# Shaping a minibinder for a superoxide dismutase

The target is a protein from Actinomycetes annotated as a superoxide dismutase, possibly a single domain of it. The site consists mostly of loops and strands, where acidic and basic side chains lie among hydrophobic ones.

Target sequence: MPATAYHLPGGRVRPEGITVGPDGTFFAGSSADGTLYRCALDAAVAEIWSPAGAGGRTVALGLTFASRGLLVVCGGKTGDLFTYDVNSCALVFRWHVDGYLNDVCVIGDLAYATDSSRPVVWCFDLGSDAPPTALDLPAAGPDAYLNGIVVSADGTALLIAAQGTEVLWRLDLADLSATALATGFAADGLLLTGSTLIGVCNEGDTLATAEFFLAALELSPDGRAATHLGRHTDPAFDTPTTLATDGERLLVVNGQFAKGEAAAPPYEVVAIPIPRFG

Starting minibinder, 73 residues: RRRIVGFERQEDFFFVFIAKINDDGSLGKARMFFIPIYDGETNAEFLQRIVDTFAPDGEYEIDAEENKLTQLN

The predicted pose of the binder on its target:
Amino acid sequence: MPATAYHLPGGRVRPEGITVGPDGTFFAGSSADGTLYRCALDAAVAEIWSPAGAGGRTVALGLTFASRGLLVVCGGKTGDLFTYDVNSCALVFRWHVDGYLNDVCVIGDLAYATDSSRPVVWCFDLGSDAPPTALDLPAAGPDAYLNGIVVSADGTALLIAAQGTEVLWRLDLADLSATALATGFAADGLLLTGSTLIGVCNEGDTLATAEFFLAALELSPDGRAATHLGRHTDPAFDTPTTLATDGERLLVVNGQFAKGEAAAPPYEVVAIPIPRFG
Amino acid sequence: RRRIVGFERQEDFFFVFIAKINDDGSLGKARMFFIPIYDGETNAEFLQRIVDTFAPDGEYEIDAEENKLTQLN
């Protein structure tokens, strides 16, 4: 039976990223020290899969599985992107950019990571040691604070949350053109399930008054238009940052950031039924 | 145009609360961002960077000891 809450061991985890694997497990990472966790969906407690500091990793934000048995991990403000062999836990490669790598998605052997410090998506060739290339999003502006990123349903574009300007961008990979698909959508992490795009969002002007919720957009069949579906609040949320799906439920990462010094174990990934939006 | 409406430091990151200024001059709803301070960056340099990035058209008085921005215009 699948668990409804997954405990991430540690005194100060501040989890940020999550990815669900093909074998009934998920990986999650600590923004506080870079620890990586692996958890079976039917287990209540995750295992430490890679300790803090392995390969130089001191921060773990967005992360994802890639081809060739790789786990790809964003290093946040360190500007590093790490790859690890999923089976051996060995560091395969480490790139560095002058940037803030927040979240990542993969198409084939290419990883695309958002830079929250400037309107750039970095492209990494996972099959080589070549330097990454920058994909500019100048229309998003210097205040975009790019965050969540997912691949479009047909694999031809990136969907990118510009949390700072409250815009969802589509970046077409064929010609690198950018289109604003929605406004009023200030998302951290993103999940695309079918034609529904879900973002982790907040509203509030102090930590004490901030509310956290999921907001959803319905994407048109060609992926070039979006309409707002509404929001879902949930008593299980505890400063959620991002989410994934096991195909039946949402797995929401509770970072506890709004608790400040009151943040305390257990740090959790929580499973909720896929909500109805609007 | 936007206004920085709140700022709270926690350890090595800051919560910055930013609201849109509506066409009629009223404040829209605020949103919170988790922004790290870089190694070697002072609070004053950080606050100035936040103003320069998110509210460049505004003038702010920076009180780094109180973690406070006061809009001057």

Nothing here is measured: all structures and effects on binding are a model's predictions. Each mutant alters the working design, the best binder so far.

## 1. Position 38

The binder's Tyr38, in a loop, rests against target Lys77. What follows from changing tyrosine 38 to asparagine?

Predicted binding is about the same, so the working design stands. Asn38 makes no lasting contact, suggesting that the tyrosine's packing contributes little.

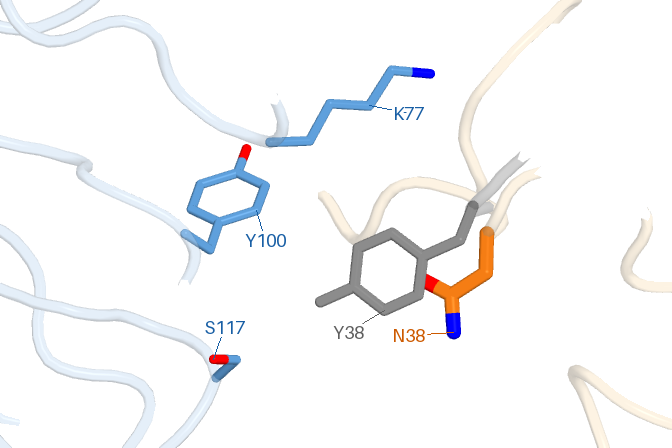
Tyrosine 38 to asparagine, with the old side chain gray, the new one orange, and target Lys77, Tyr100 and Ser117 blue. Only one of the repeated predictions is pictured each time, with dashes for its possible hydrogen bonds; the text counts only contacts that most of the models share.

## 2. Positions 29, 30 and 32

In a binder loop, Lys29 forms a salt bridge with target Glu203, and Ala30 a backbone hydrogen bond with Gly204. Met32, on strand 3, meets target Asn202 and Phe212. What happens on changing lysine 29 to leucine, alanine 30 to methionine and methionine 32 to glutamine?

The mutant is predicted to bind far worse and is dropped. The model cannot place it reliably, so neither new contacts nor individual effects can be identified.

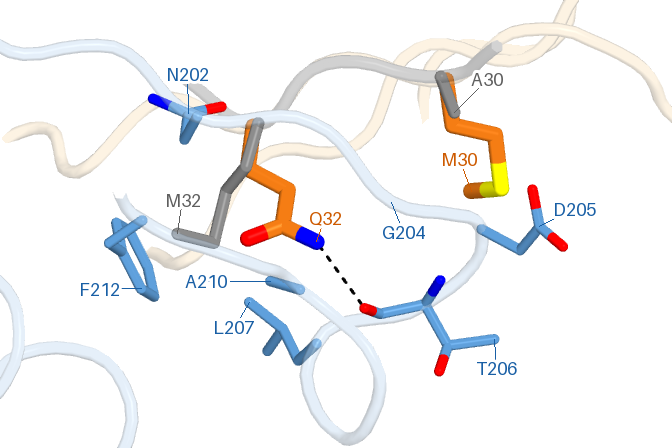
Methionine 32 to glutamine and alanine 30 to methionine, near target Asn202, Gly204 and Phe212.

## 3. Positions 11, 17 and 54

The binder's loop residue Glu11 pairs with target Arg12, Phe17 on strand 2 covers target Gly204 through Leu207, and Phe54 in the helix touches target Asp143. How does changing glutamate 11 to aspartate, phenylalanine 17 to leucine and phenylalanine 54 to aspartate fare?

It underperforms in silico and is set aside. Asp11 loses the salt bridge, Leu17 reaches only target Thr206 and Leu207, and Asp54 has no stable partner. Any of these losses could be responsible.

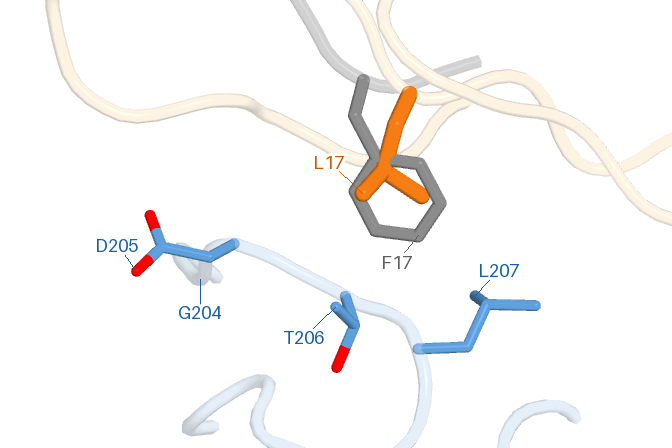
Phenylalanine 17 to leucine, beside target Gly204 through Leu207.

## 4. Positions 31, 34 and 58

On binder strand 3, Arg31 pairs with target Glu166 and Glu203, while Phe34 leans on target Phe257. The binder's loop residue Gly58 has no steady contact. What comes of changing arginine 31 to lysine, phenylalanine 34 to lysine and glycine 58 to alanine?

The predicted effect is positive, and all three substitutions enter the working design. Lys31 keeps the bridge to Glu166, and Ala58 stays unengaged. Lys34 still touches Phe257 and adds a salt bridge to target Glu16. Its long chain and charged tip plausibly suit this mixed surface, though its contribution is not isolated.

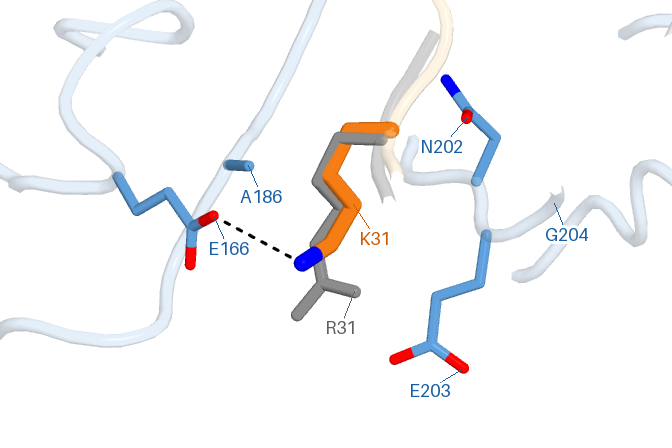
Arginine 31 to lysine, near target Glu166, Ala186 and Glu203.

## 5. Positions 33, 34 and 37

Binder Phe33, on strand 3, lies against target Tyr145, Gln163 and Gly164. Binder Lys34 engages target Glu16, Tyr145 and Phe257, and the backbone of loop residue Ile37 bonds to target Lys77. What results from changing phenylalanine 33 to glutamine, lysine 34 to valine and isoleucine 37 to tyrosine?

By the model, this mutant is less likely to bind, and it is discarded. Tyr37 preserves the backbone bond, but Gln33 contacts only Gln163, and Val34 loses Glu16 and the backbone bond to Tyr145. Reduced packing and lost charge pairing may both matter.

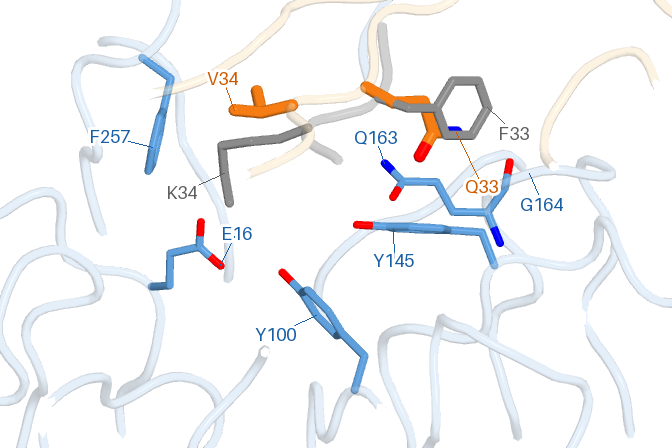
Phenylalanine 33 to glutamine and lysine 34 to valine, near target Glu16, Tyr145, Gln163 and Phe257.

## 6. Position 20

Lys20, on binder strand 2, only grazes target Glu166. What does changing lysine 20 to arginine do?

The predicted effect is neutral, and lysine stays. Arg20 forms a salt bridge with Glu166, whose benefit may be offset by the cost of shedding water.

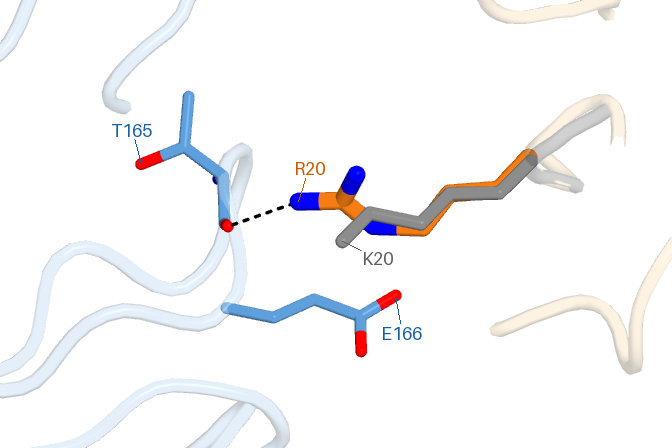
Lysine 20 to arginine, beside target Thr165 and Glu166.

## 7. Position 17

Binder Phe17 spans the target loop from Gly204 to Leu207. How does changing phenylalanine 17 to tryptophan compare?

The mutant is predicted to bind worse, so phenylalanine remains. Trp17 covers Asp205 through Leu207 but misses Gly204, as leucine did. The loop may fit phenylalanine's shape better than a larger or smaller group.

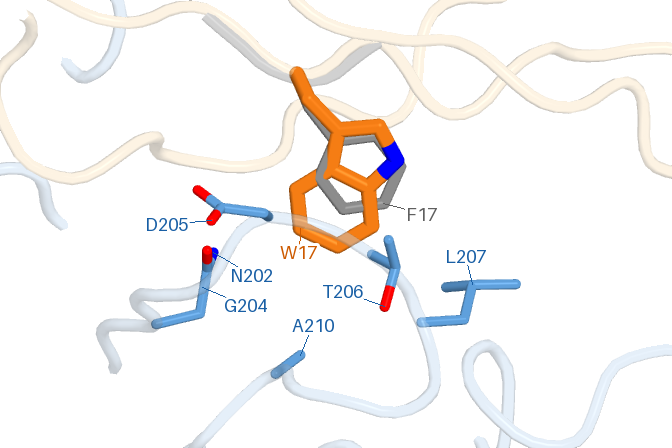
Phenylalanine 17 to tryptophan, near target Asn202 and Gly204 through Leu207.

## 8. Position 33

Binder Phe33 sits against target Tyr145, Gln163 and Gly164. What is the effect of changing phenylalanine 33 to leucine?

This mutant outperforms the working design in silico and replaces it. Leu33 touches the same residues, so the contacts do not explain the gain. A smaller hydrophobic group may simply fit more comfortably.

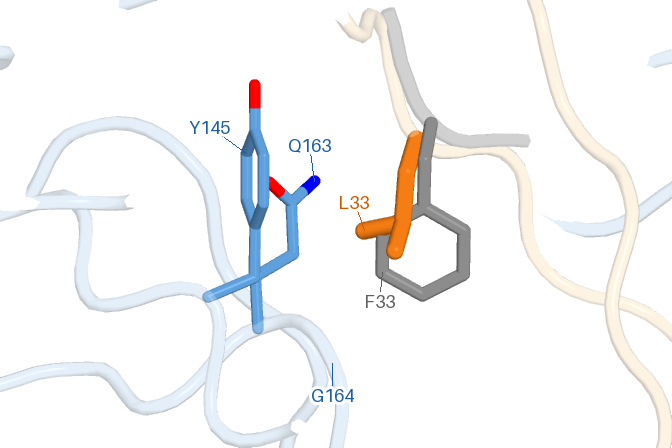
Phenylalanine 33 to leucine, beside target Tyr145, Gln163 and Gly164.

## 9. Position 13

Phe13, on binder strand 2, touches target Phe257 in the starting design but now has no consistent partner. What follows from changing phenylalanine 13 to isoleucine?

The mutant is predicted to bind better and becomes the working design. Ile13 merely brushes target Arg14. Elsewhere, binder Met32 gains packing against target Asn202, and binder Lys34 a salt bridge to target Asp188, so the benefit may be indirect.

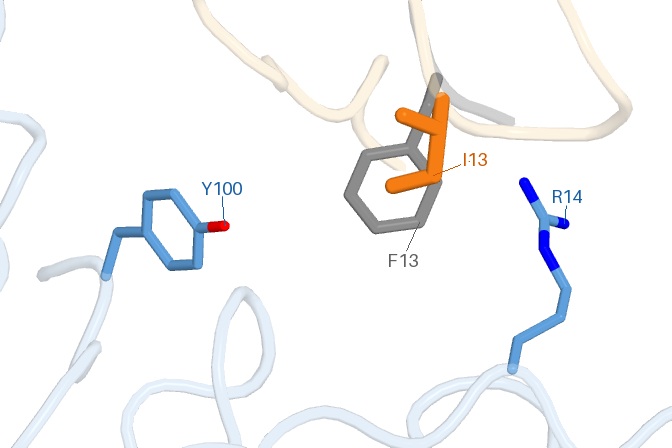
Phenylalanine 13 to isoleucine, near target Arg14 and Tyr100.

## 10. Position 11

Binder Glu11 now forms salt bridges with target Arg12 and Arg14. What happens on changing glutamate 11 to serine?

Predicted binding hardly moves, and glutamate is retained. Ser11 has no lasting contact, but binder Gln10 gains a hydrogen bond to target Arg14, which may compensate.

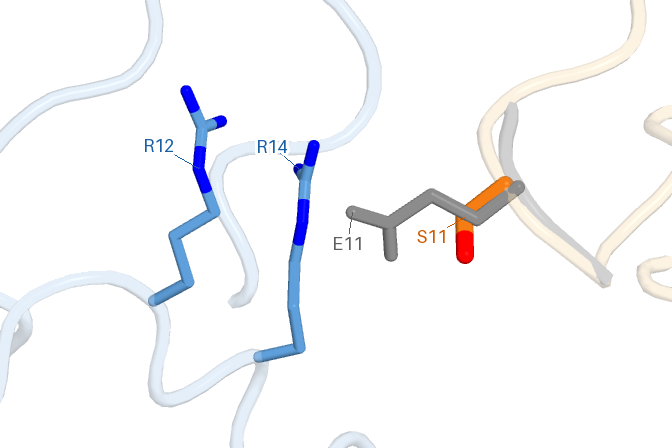
Glutamate 11 to serine, beside target Arg12 and Arg14.

## 11. Position 31

Binder Lys31 pairs with target Glu166 and lies along Ala186 and Glu203. How does changing lysine 31 to tyrosine fare?

It performs about equally in silico and is not adopted. Tyr31 packs more broadly and hydrogen-bonds to the target backbone at Gln163 and Gly164. Meanwhile, binder Arg2 trades its salt bridge with target Asp143 for one with Glu166. Gains and losses may cancel.

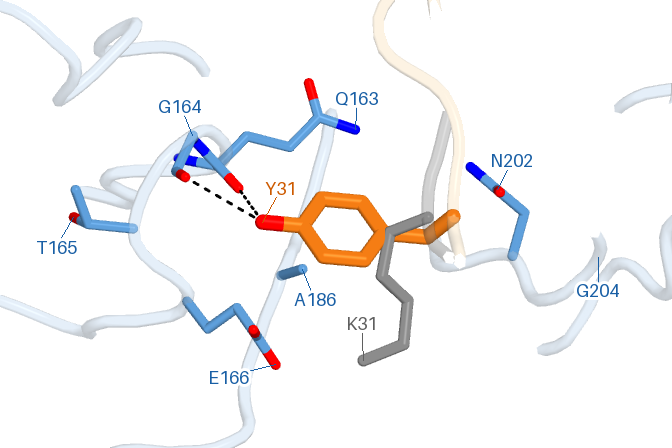
Lysine 31 to tyrosine, near target Gln163, Gly164, Glu166 and Ala186.

## 12. Positions 8, 37 and 54

Glu8, on binder strand 1, touches target Leu207, while binder Ile37 and Phe54 meet target Lys77 and Asp143, respectively. What comes of changing glutamate 8 to isoleucine, isoleucine 37 to glutamine and phenylalanine 54 to tyrosine?

The model finds binding about as likely, and the working design stands. Each new residue keeps its predecessor's partner, although some contacts elsewhere lapse. Position 37 bonds through its backbone, which probably makes its side chain less important.

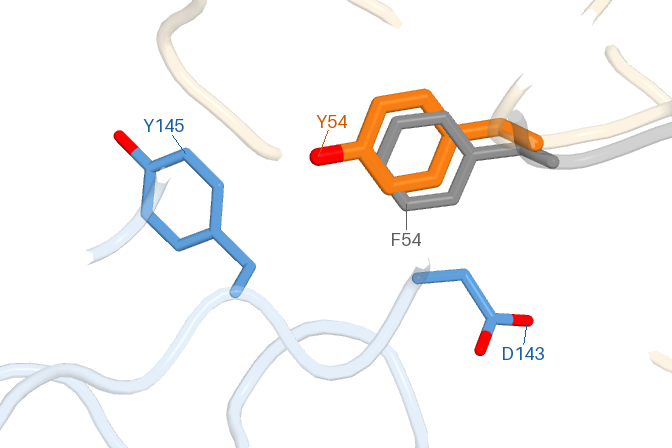
Phenylalanine 54 to tyrosine, beside target Asp143 and Tyr145.

## 13. Position 29

Binder Lys29 now rests on target Glu203 without a salt bridge. What does changing lysine 29 to asparagine do?

Predicted binding is essentially unchanged, so lysine stays. Asn29 keeps the contact and adds a hydrogen bond to Glu203, perhaps merely replacing one to water.

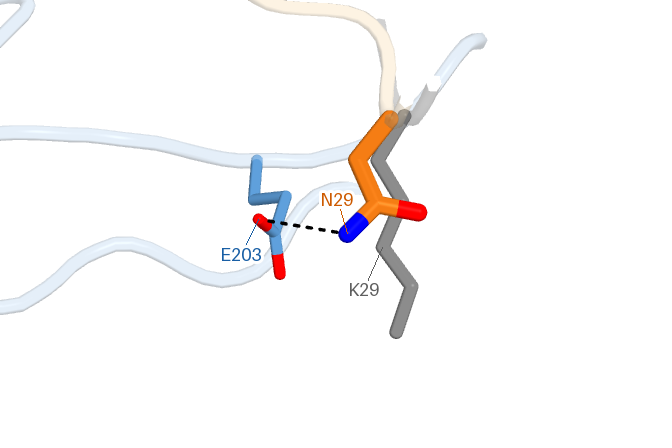
Lysine 29 to asparagine, beside target Glu203.

## 14. Positions 2, 36 and 54

Arg2, on binder strand 1, forms a salt bridge with target Asp143, which binder Phe54 also touches. Pro36, on strand 3, lies against target Lys77 and Tyr100. What results from changing arginine 2 to glutamate, proline 36 to aspartate and phenylalanine 54 to aspartate?

The predicted effect is negative, and none is kept. Asp36 and Asp54 hydrogen-bond to target Tyr100 and Tyr145, respectively, but Glu2 and Asp54 bring negative charge close to Asp143. Repulsion and the lost salt bridge are likely causes, though no substitution can be singled out.

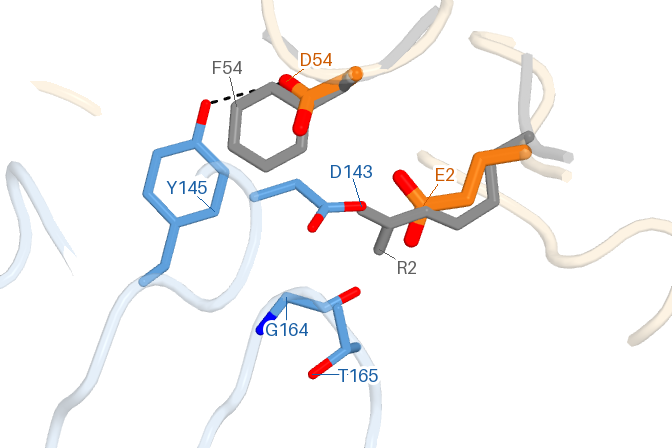
Arginine 2 to glutamate and phenylalanine 54 to aspartate, near target Asp143, Tyr145 and Gly164.

## What this target wants

The best design is mutant 9, predicted to bind far better than the start. It carries phenylalanine 13 to isoleucine, arginine 31 to lysine, phenylalanine 33 to leucine, phenylalanine 34 to lysine and glycine 58 to alanine.

Final sequence: RRRIVGFERQEDIFFVFIAKINDDGSLGKAKMLKIPIYDGETNAEFLQRIVDTFAPDAEYEIDAEENKLTQLN

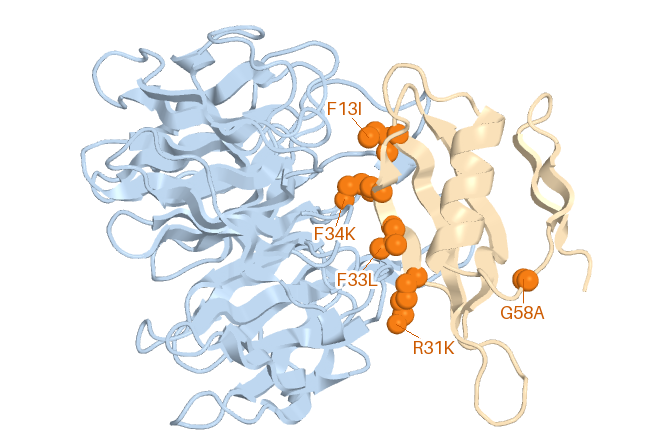
The final complex, with the target pale blue, the binder pale orange, and side chains that differ from the start as orange spheres.

The predictions favor an interface built on binder strand 3 and its flanking loops, with backbone hydrogen bonds from positions 30, 32, 34 and 37. They favor leucine at 33 against target Tyr145, phenylalanine at 17 along target Gly204 through Leu207, and isoleucine over phenylalanine at 13. Combined substitutions suggest, less directly, keeping lysine at 34 near target Glu16 and Asp188, arginine at 2 and an aromatic ring at 54 beside target Asp143, and small Ala30 with hydrophobic Met32.

The predictions disfavor tryptophan at 17, acidic groups near target Asp143, and the joint replacement tried at 29, 30 and 32. Extra polar contacts from binder positions 20, 29 or 31 bring no clear predicted gain.